Editing a minibinder against a hemerythrin-like protein

The binder covers a largely helical surface on a hemerythrin-like domain-containing protein from Comamonadaceae, where leucines, valines and alanines lie among charged and polar side chains. It is a 63-residue minibinder with two helices joined by a loop.

Target sequence: MPSFQPFAVQLIREDHEALATVLGALRNAVERVGRSGQAPDFDELRAMLFYLDEMPARMHHASESELLFPKIRERCPALHPVLDRLEAEHERCDCAVRELAHALTAWEVMGEVHRESFQLLLHAHGTLYLGHMEVEESYVLPVAADYLSPADWRELAEALAHQRNDTDPSMTQGHRALFARIKAHPSLQK

Starting binder: MPDFKERYAALYSRFVELREEAIEIARNLKSPEDSARVKELFAEVDRVQQQMMELFREQRAAR

Backbone model:
């Protein structure tokens, strides 16, 4: 009886909040180095970057590109340029993580002179993720509410929930540990 | 008046152009002027993003 729309929207927002949390922790950790002069925990920074490449980003983007966006394209041609942007940005996110990983290695190996480059690249790529999520939450999802059927919303909700159940348990455990560390250390929060 | 698709495409093209310039400079900082330029470009990227969000609000209000 109740629509699956609120549940699907909640799952999408939760994925976005998790991504924003990790991006904020990365930014704060780098800023703390600038204030304290102490080297960061590079393994922790690497774990945060790895999160951006793995779990929710890949499966979340797949559900959007393979299910949500095609349904909207069929029903709302006015959104095509926005959806084209969002699909291109899914591809750019993969490239962004690789670039950040290389820049992080350069900082770790070649020293502090590379910290500012990493920090500026992190800002550039972080705002890609945040701007992407802003467009989805503030425009695409509200418009989708006008066009998608109850069956469409149920299918999307099931795909998003299924992705969570099928994730490798060892990867899920690692992500829980990461978020627990972020939440326990306010200096890593926005 | 250009339609939504045309206006959005122009803003998005500018957004990508600014962002790509900022990233290229950030990859190989040669001076403090490069860092200042990147930060200036980020500010312009933010302004263009907000223009796109305002365009979305206009489009939605027209419905």
């Amino acid at each position: 009886m109740p629509s699956f729309q609120p549940f699907a929207v909640q799952l999408i927002r939760e994925d976005h909040e998790a991504l924003a949390t990790v991006l904020g922790a990365l930014r704060n950790a780098v800023e703390r180095v600038g204030r304290s002069g102490q080297a960061p925990d590079f393994d922790e920074l690497r774990a945060m970057l790895f999160y951006l490449d793995e779990m929710p980003a890949r499966m979340h983007h797949a559900s959007e590109s393979e299910l949500l966006f095609p349904k909207i394209r069929e029903r709302c041609p006015a959104l095509h340029p926005v959806l084209d942007r969002l699909e291109a940005e899914h591809e750019r996110c993969d490239c962004a993580v690789r670039e950040l990983a290389h820049a992080l290695t350069a900082w770790e190996v070649m020293g502090e002179v590379h910290r500012e480059s990493f920090q500026l690249l992190l800002h550039a790529h972080g705002t890609l993720y945040l701007g992407h999520m802003e467009v989805e939450e503030s425009y695409v999802l509200p418009v989708a509410a006008d066009y998608l059927s109850p069956a469409d919303w149920r299918e999307l909700a099931e795909a998003l929930a299924h992705q969570r159940n099928d994730t490798d348990p060892s990867m899920t455990q690692g992500h829980r540990a990461l978020f627990a560390r972020i939440k326990a250390h306010p200096s890593l929060q926005k | 008046m250009p339609d939504f698709k045309e206006r959005y495409a122009a803003l998005y093209s500018r957004f990508v152009e600014l962002r790509e310039e900022a990233i290229e400079i950030a990859r190989n900082l040669k001076s403090p002027e490069d860092s200042a330029r990147v930060k200036e470009l980020f500010a312009e990227v933010d302004r263009v993003q907000q223009q796109m969000m305002e365009l979305f609000r206009e489009q939605r209000a027209a419905r």

All structures and binding changes here are computed, and none has been checked by experiment. Each trial edits the current lead, the best design so far. Edited residues are always the binder's, and the residues they touch are the target's.

1. Arg19, in the first helix, rests against Leu128. How would Arg19 to Tyr change engagement with the target? Prediction: It strengthens engagement. The tyrosine keeps Leu128 and adds Ala124, suggesting that a ring suits this nonpolar patch better than a flexible, charged chain. This variant becomes the current lead.

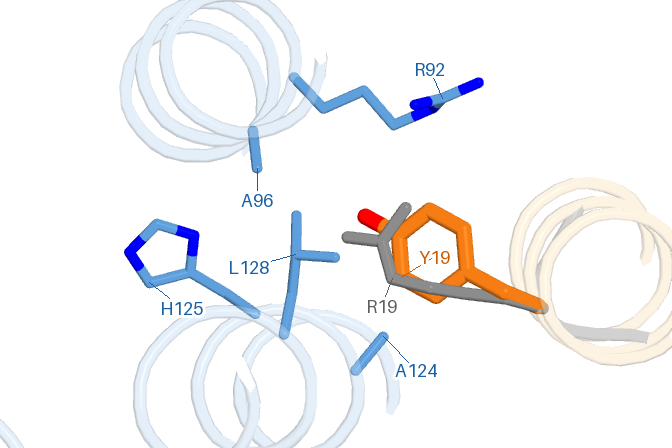
Arg19 to Tyr near target Ala124, His125 and Leu128, with the old side chain gray, the new one orange and target residues blue. These views use one predicted model apiece and draw its polar contacts as dashes; the text counts only contacts that most of the models share.

2. Leu29, in the loop, touches Glu116, Ser117 and Leu120. True or false: the Leu29 to Lys variant and the current lead bind about equally? Prediction: False; the variant binds far worse. Lysine forms a salt bridge with Glu116 and keeps Leu120 but loses Ser117, while binder Gln49 loses its hydrogen bond to Glu134. An exposed charge pair probably cannot replace leucine's nonpolar packing.

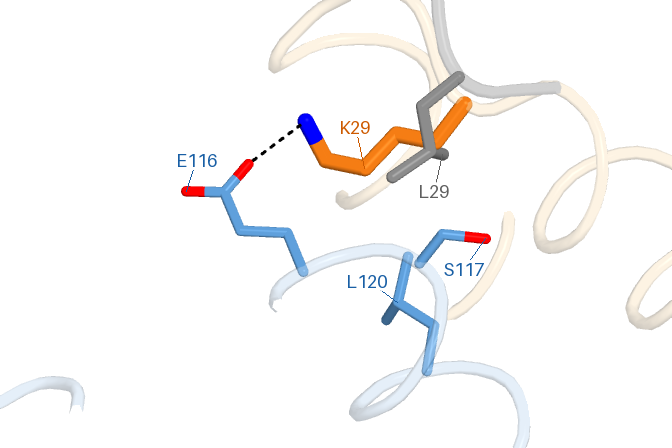
Leu29 to Lys beside target Glu116, Ser117 and Leu120.

3. Gln49, in the second helix, hydrogen-bonds to Arg85, Glu134 and the backbone of Gly131. How would Gln49 to Asn change the interaction? Prediction: It would weaken it. Only the bond to Arg85 survives, probably because asparagine is one carbon too short to span all these partners.

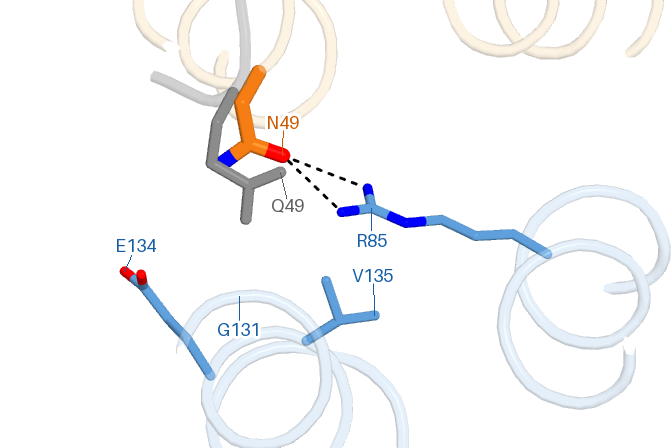
Gln49 to Asn with target Arg85, Gly131 and Glu134.

4. Arg60, late in the second helix, lies against Tyr139 and Pro142. Is Arg60 to Lys expected to enhance or reduce affinity? Prediction: Neither. Lysine only grazes Pro142, so arginine's packing here seems to contribute little. The current lead stays.

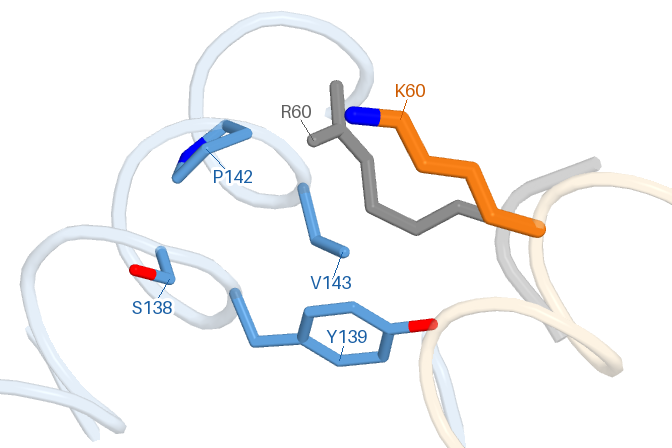
Arg60 to Lys near target Tyr139 and Pro142.

5. In the first helix, Glu20 just reaches Arg92, while Ala26 touches Leu121 and makes a backbone hydrogen bond to Ser117. How would Glu20 to Tyr with Ala26 to Tyr change engagement? Prediction: It weakens engagement greatly. The variant cannot be placed reliably on the target, so its contacts are unknown. Crowding at position 26 is plausible, but the paired edits leave the cause open.

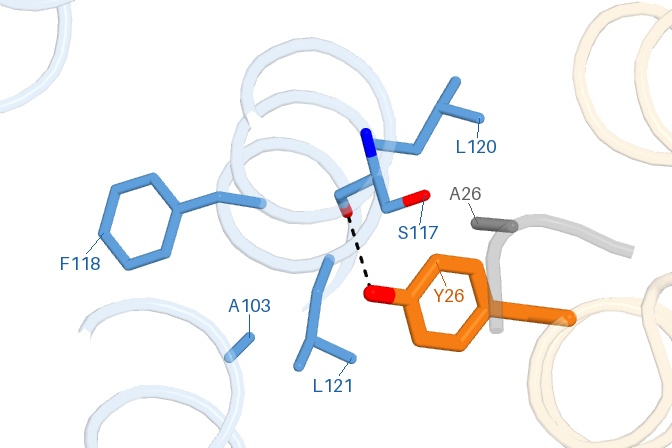
Ala26 to Tyr with target Ser117, Leu120 and Leu121.

6. Ile23, in the first helix, meets Leu121 and Ala124, and Lys39, in the second, meets Leu120. True or false: Ile23 to Ala with Lys39 to Glu leaves binding about equal? Prediction: False; the variant binds far worse. Alanine only brushes Leu121 and His125, and glutamate scarcely reaches Leu120. Lost nonpolar packing is a likely cause, though neither edit can be singled out.

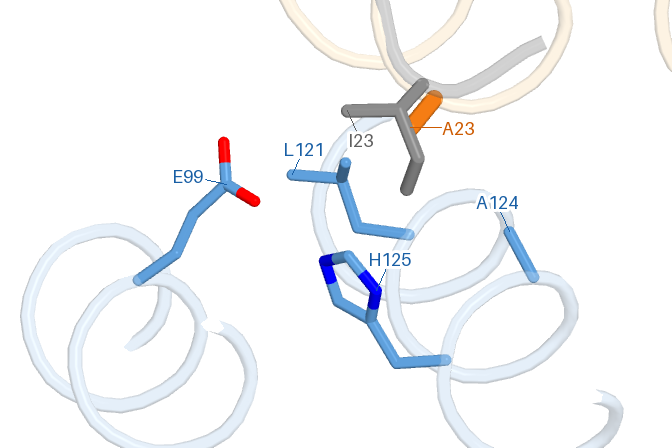
Ile23 to Ala among target Leu121, Ala124 and His125.

7. Ala26 sits just before the loop, against Leu121 and bonded through its backbone to Ser117. How would Ala26 to Leu change the interaction? Prediction: It would weaken it sharply. Leucine touches Leu120 and Leu121, but the backbone bond disappears. Binder Arg27 loses its packing against Glu99, as does binder Leu29 against Glu116 and Leu120, suggesting that the added bulk pushes this end away.

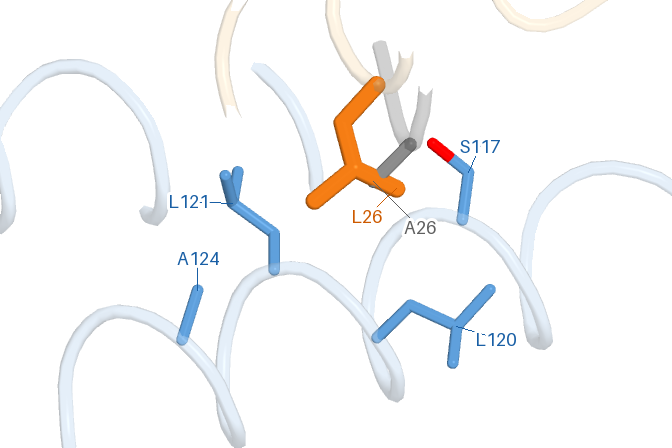
Ala26 to Leu beside target Ser117, Leu120 and Leu121.

8. Ile23 nestles against Leu121 and Ala124. Is Ile23 to Leu expected to enhance or reduce affinity? Prediction: Neither. Leucine keeps Ala124 and loses Leu121, so similar nonpolar bulk may be enough. The current lead keeps isoleucine.

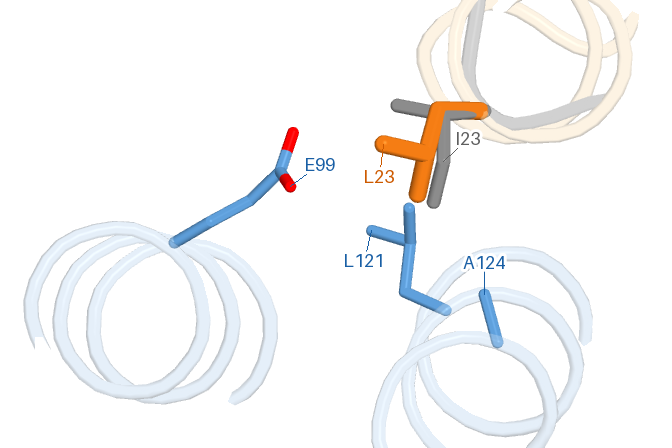
Ile23 to Leu near target Glu99, Leu121 and Ala124.

9. Gln59, late in the second helix, touches Tyr139. How would Gln59 to His change engagement? Prediction: It leaves engagement about unchanged. Histidine hydrogen-bonds to Tyr139, but competition from water may cancel the benefit at this edge. The edit is not kept.

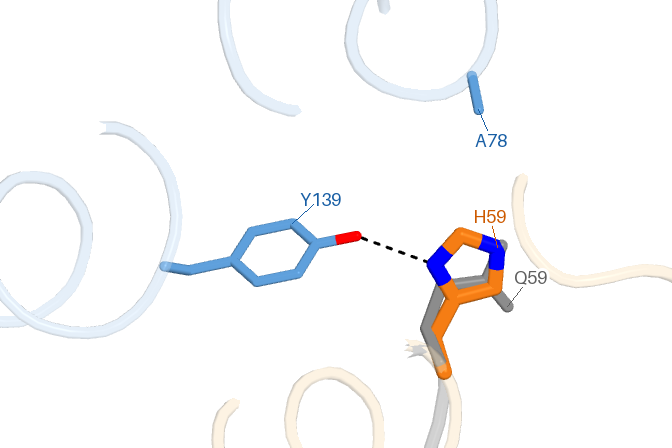
Gln59 to His with target Ala78 and Tyr139.

10. Ala26 contacts Leu121 and has its backbone bond to Ser117. True or false: the Ala26 to Thr variant and the current lead bind about equally? Prediction: False; the variant binds worse. Threonine preserves the bond and touches Ser117, Leu120 and Leu121, but binder Arg27 again loses its packing against Glu99. A milder penalty than leucine's fits a site with little spare room.

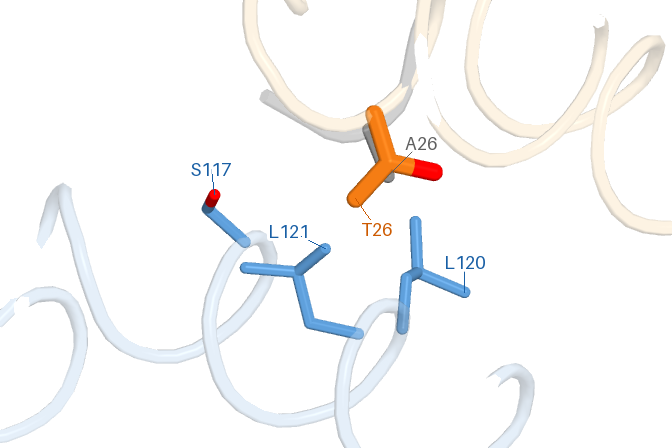
Ala26 to Thr beside target Ser117, Leu120 and Leu121.

11. Phe56, in the second helix, lies against Val82, Val135 and Tyr139. How would Phe56 to Leu change the interaction? Prediction: It would strengthen it. Leucine gives up Val82 and keeps the others, while binder Phe4 gains Ala78. The smaller side chain may let the helices settle better. Binder Tyr19 also hydrogen-bonds to His125, but weaker variants have that bond too. This variant becomes the current lead.

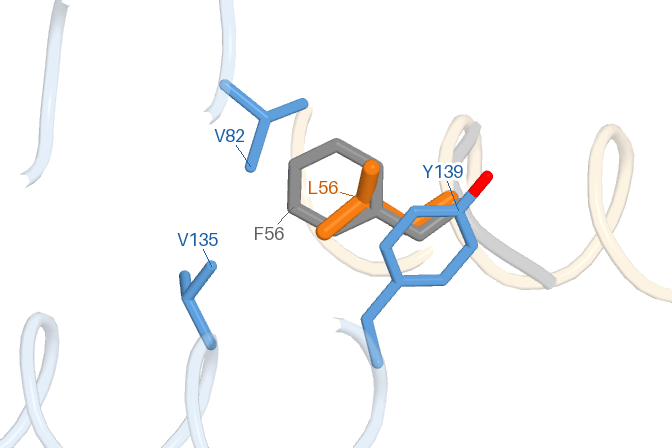
Phe56 to Leu among target Val82, Val135 and Tyr139.

12. Phe15, in the first helix, contacts Leu128, and Val45, in the second, hardly reaches Thr127. Is Phe15 to Trp with Val45 to Met expected to enhance or reduce affinity? Prediction: It is expected to enhance it. Tryptophan keeps Leu128, and methionine now rests on Thr127. Larger side chains probably fill the middle of the interface better, though their separate shares are unknown. Both edits join the current lead.

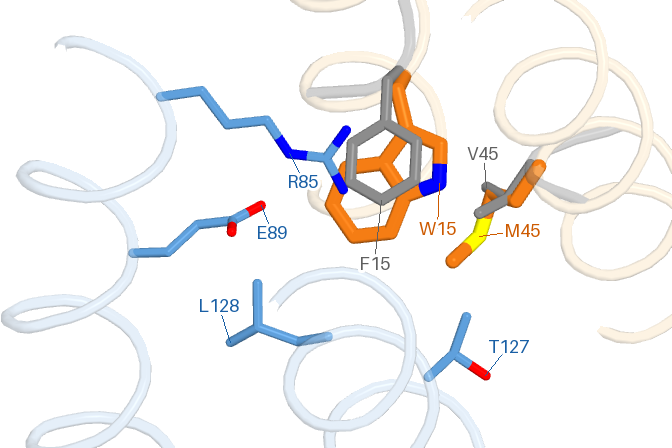
Phe15 to Trp and Val45 to Met near target Thr127 and Leu128.

13. In the second helix, Met52 grazes Arg85, and Arg60 touches Tyr139 and Pro142. How would Met52 to Ile with Arg60 to Tyr change engagement? Prediction: It leaves engagement much as it was. Isoleucine also only grazes Arg85, and tyrosine adds Val143 to arginine's contacts, perhaps too far out to matter. Neither edit is kept.

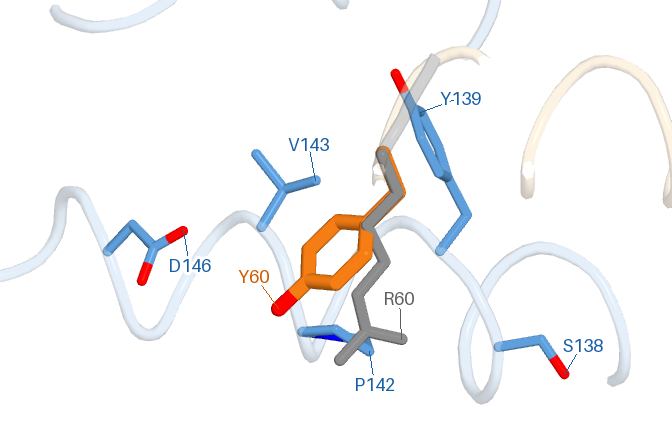
Arg60 to Tyr beside target Tyr139, Pro142 and Val143.

14. Tyr12, in the first helix, lies against Arg85 and Glu89 and hydrogen-bonds to Glu89 and Arg92. Ser35, in the second, hydrogen-bonds to Glu116. True or false: Tyr12 to Asp with Ser35 to Thr leaves binding about equal? Prediction: True. Aspartate forms a salt bridge with Arg85, and threonine keeps the Glu116 bond while adding packing there. These gains may offset the lost tyrosine contacts. The current lead stays.

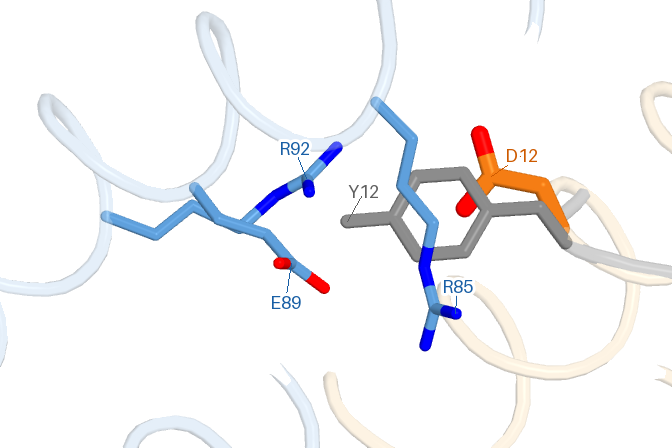
Tyr12 to Asp with target Arg85, Glu89 and Arg92.

15. Tyr12 faces the mixed charges of Arg85, Glu89 and Arg92. How would Tyr12 to Arg change the interaction? Prediction: It likely wouldn't change it. The new arginine forms a salt bridge with Glu89 but lies close to Arg85, so attraction and repulsion may cancel. Tyrosine stays.

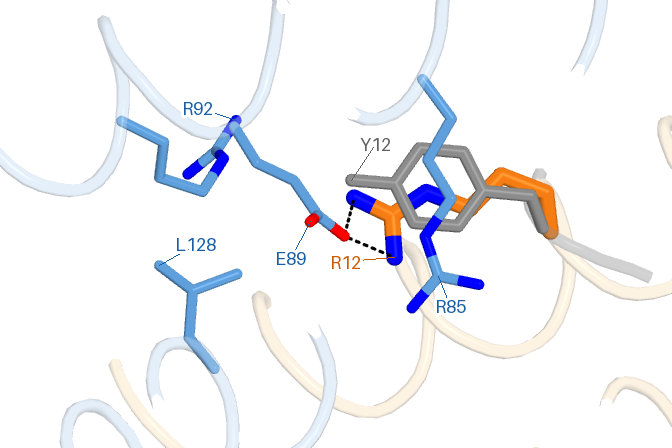
Tyr12 to Arg near target Arg85, Glu89 and Arg92.

16. Arg60 rests on Tyr139 and Pro142. Is Arg60 to Tyr alone expected to enhance or reduce affinity? Prediction: Neither. The ring again adds Val143, which suggests that extra contact at this edge counts for little. Arginine stays.

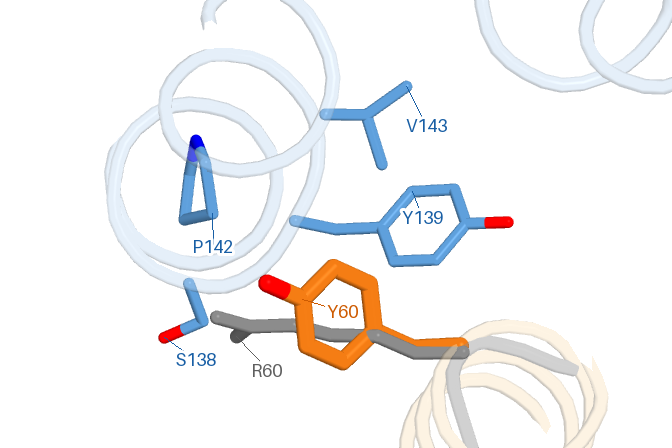
Arg60 to Tyr with target Ser138, Tyr139, Pro142 and Val143.

17. Tyr12 touches Arg85 and Glu89, with hydrogen bonds to Glu89 and Arg92. How would Tyr12 to Phe change engagement? Prediction: It leaves engagement about unchanged. The ring keeps its packing without the hydrogen bonds, and binder Glu20 gains a salt bridge with Arg92. The hydroxyl appears dispensable, and the current lead stays.

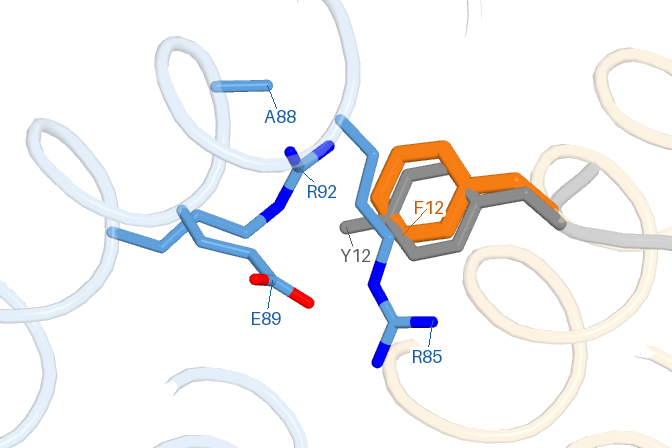
Tyr12 to Phe beside target Arg85, Glu89 and Arg92.

The best design comes from trial 12 and carries Arg19 to Tyr, Phe56 to Leu, Phe15 to Trp and Val45 to Met. It is predicted to bind far better than the starting binder, and its interface is modelled with confidence.

Final binder: MPDFKERYAALYSRWVELYEEAIEIARNLKSPEDSARVKELFAEMDRVQQQMMELLREQRAAR

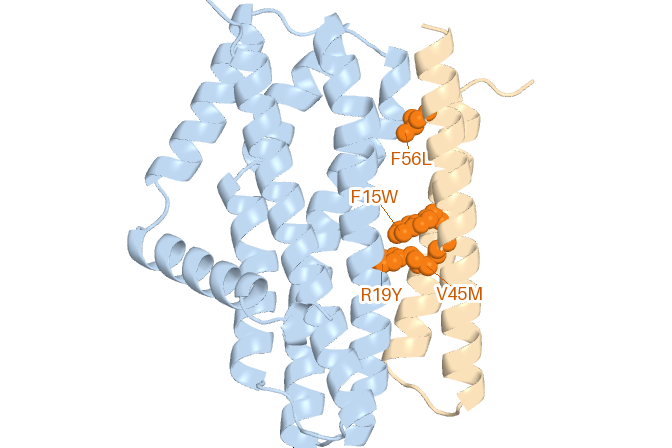
The final complex, with the target pale blue, the binder pale orange and side chains that differ from the start as orange spheres.

What does this target want from a binder? The predictions favor large aromatic or nonpolar side chains over the target stretch from Leu120 to Leu128: Tyr19, the pair Trp15 and Met45, and isoleucine or leucine at binder position 23. They also favor Leu29 in the loop, a small Ala26 beside it, the polar reach of Gln49 toward target Arg85 and Glu134, and leucine over phenylalanine at binder position 56. Binder Tyr8 and Phe42 also line the interface but are untested.

Binder positions 12, 59 and 60 tolerate the replacements tried, with no predicted gain. The predictions argue against enlarging Ala26, putting lysine at position 29, shortening Gln49, or combining alanine at 23 with glutamate at 39.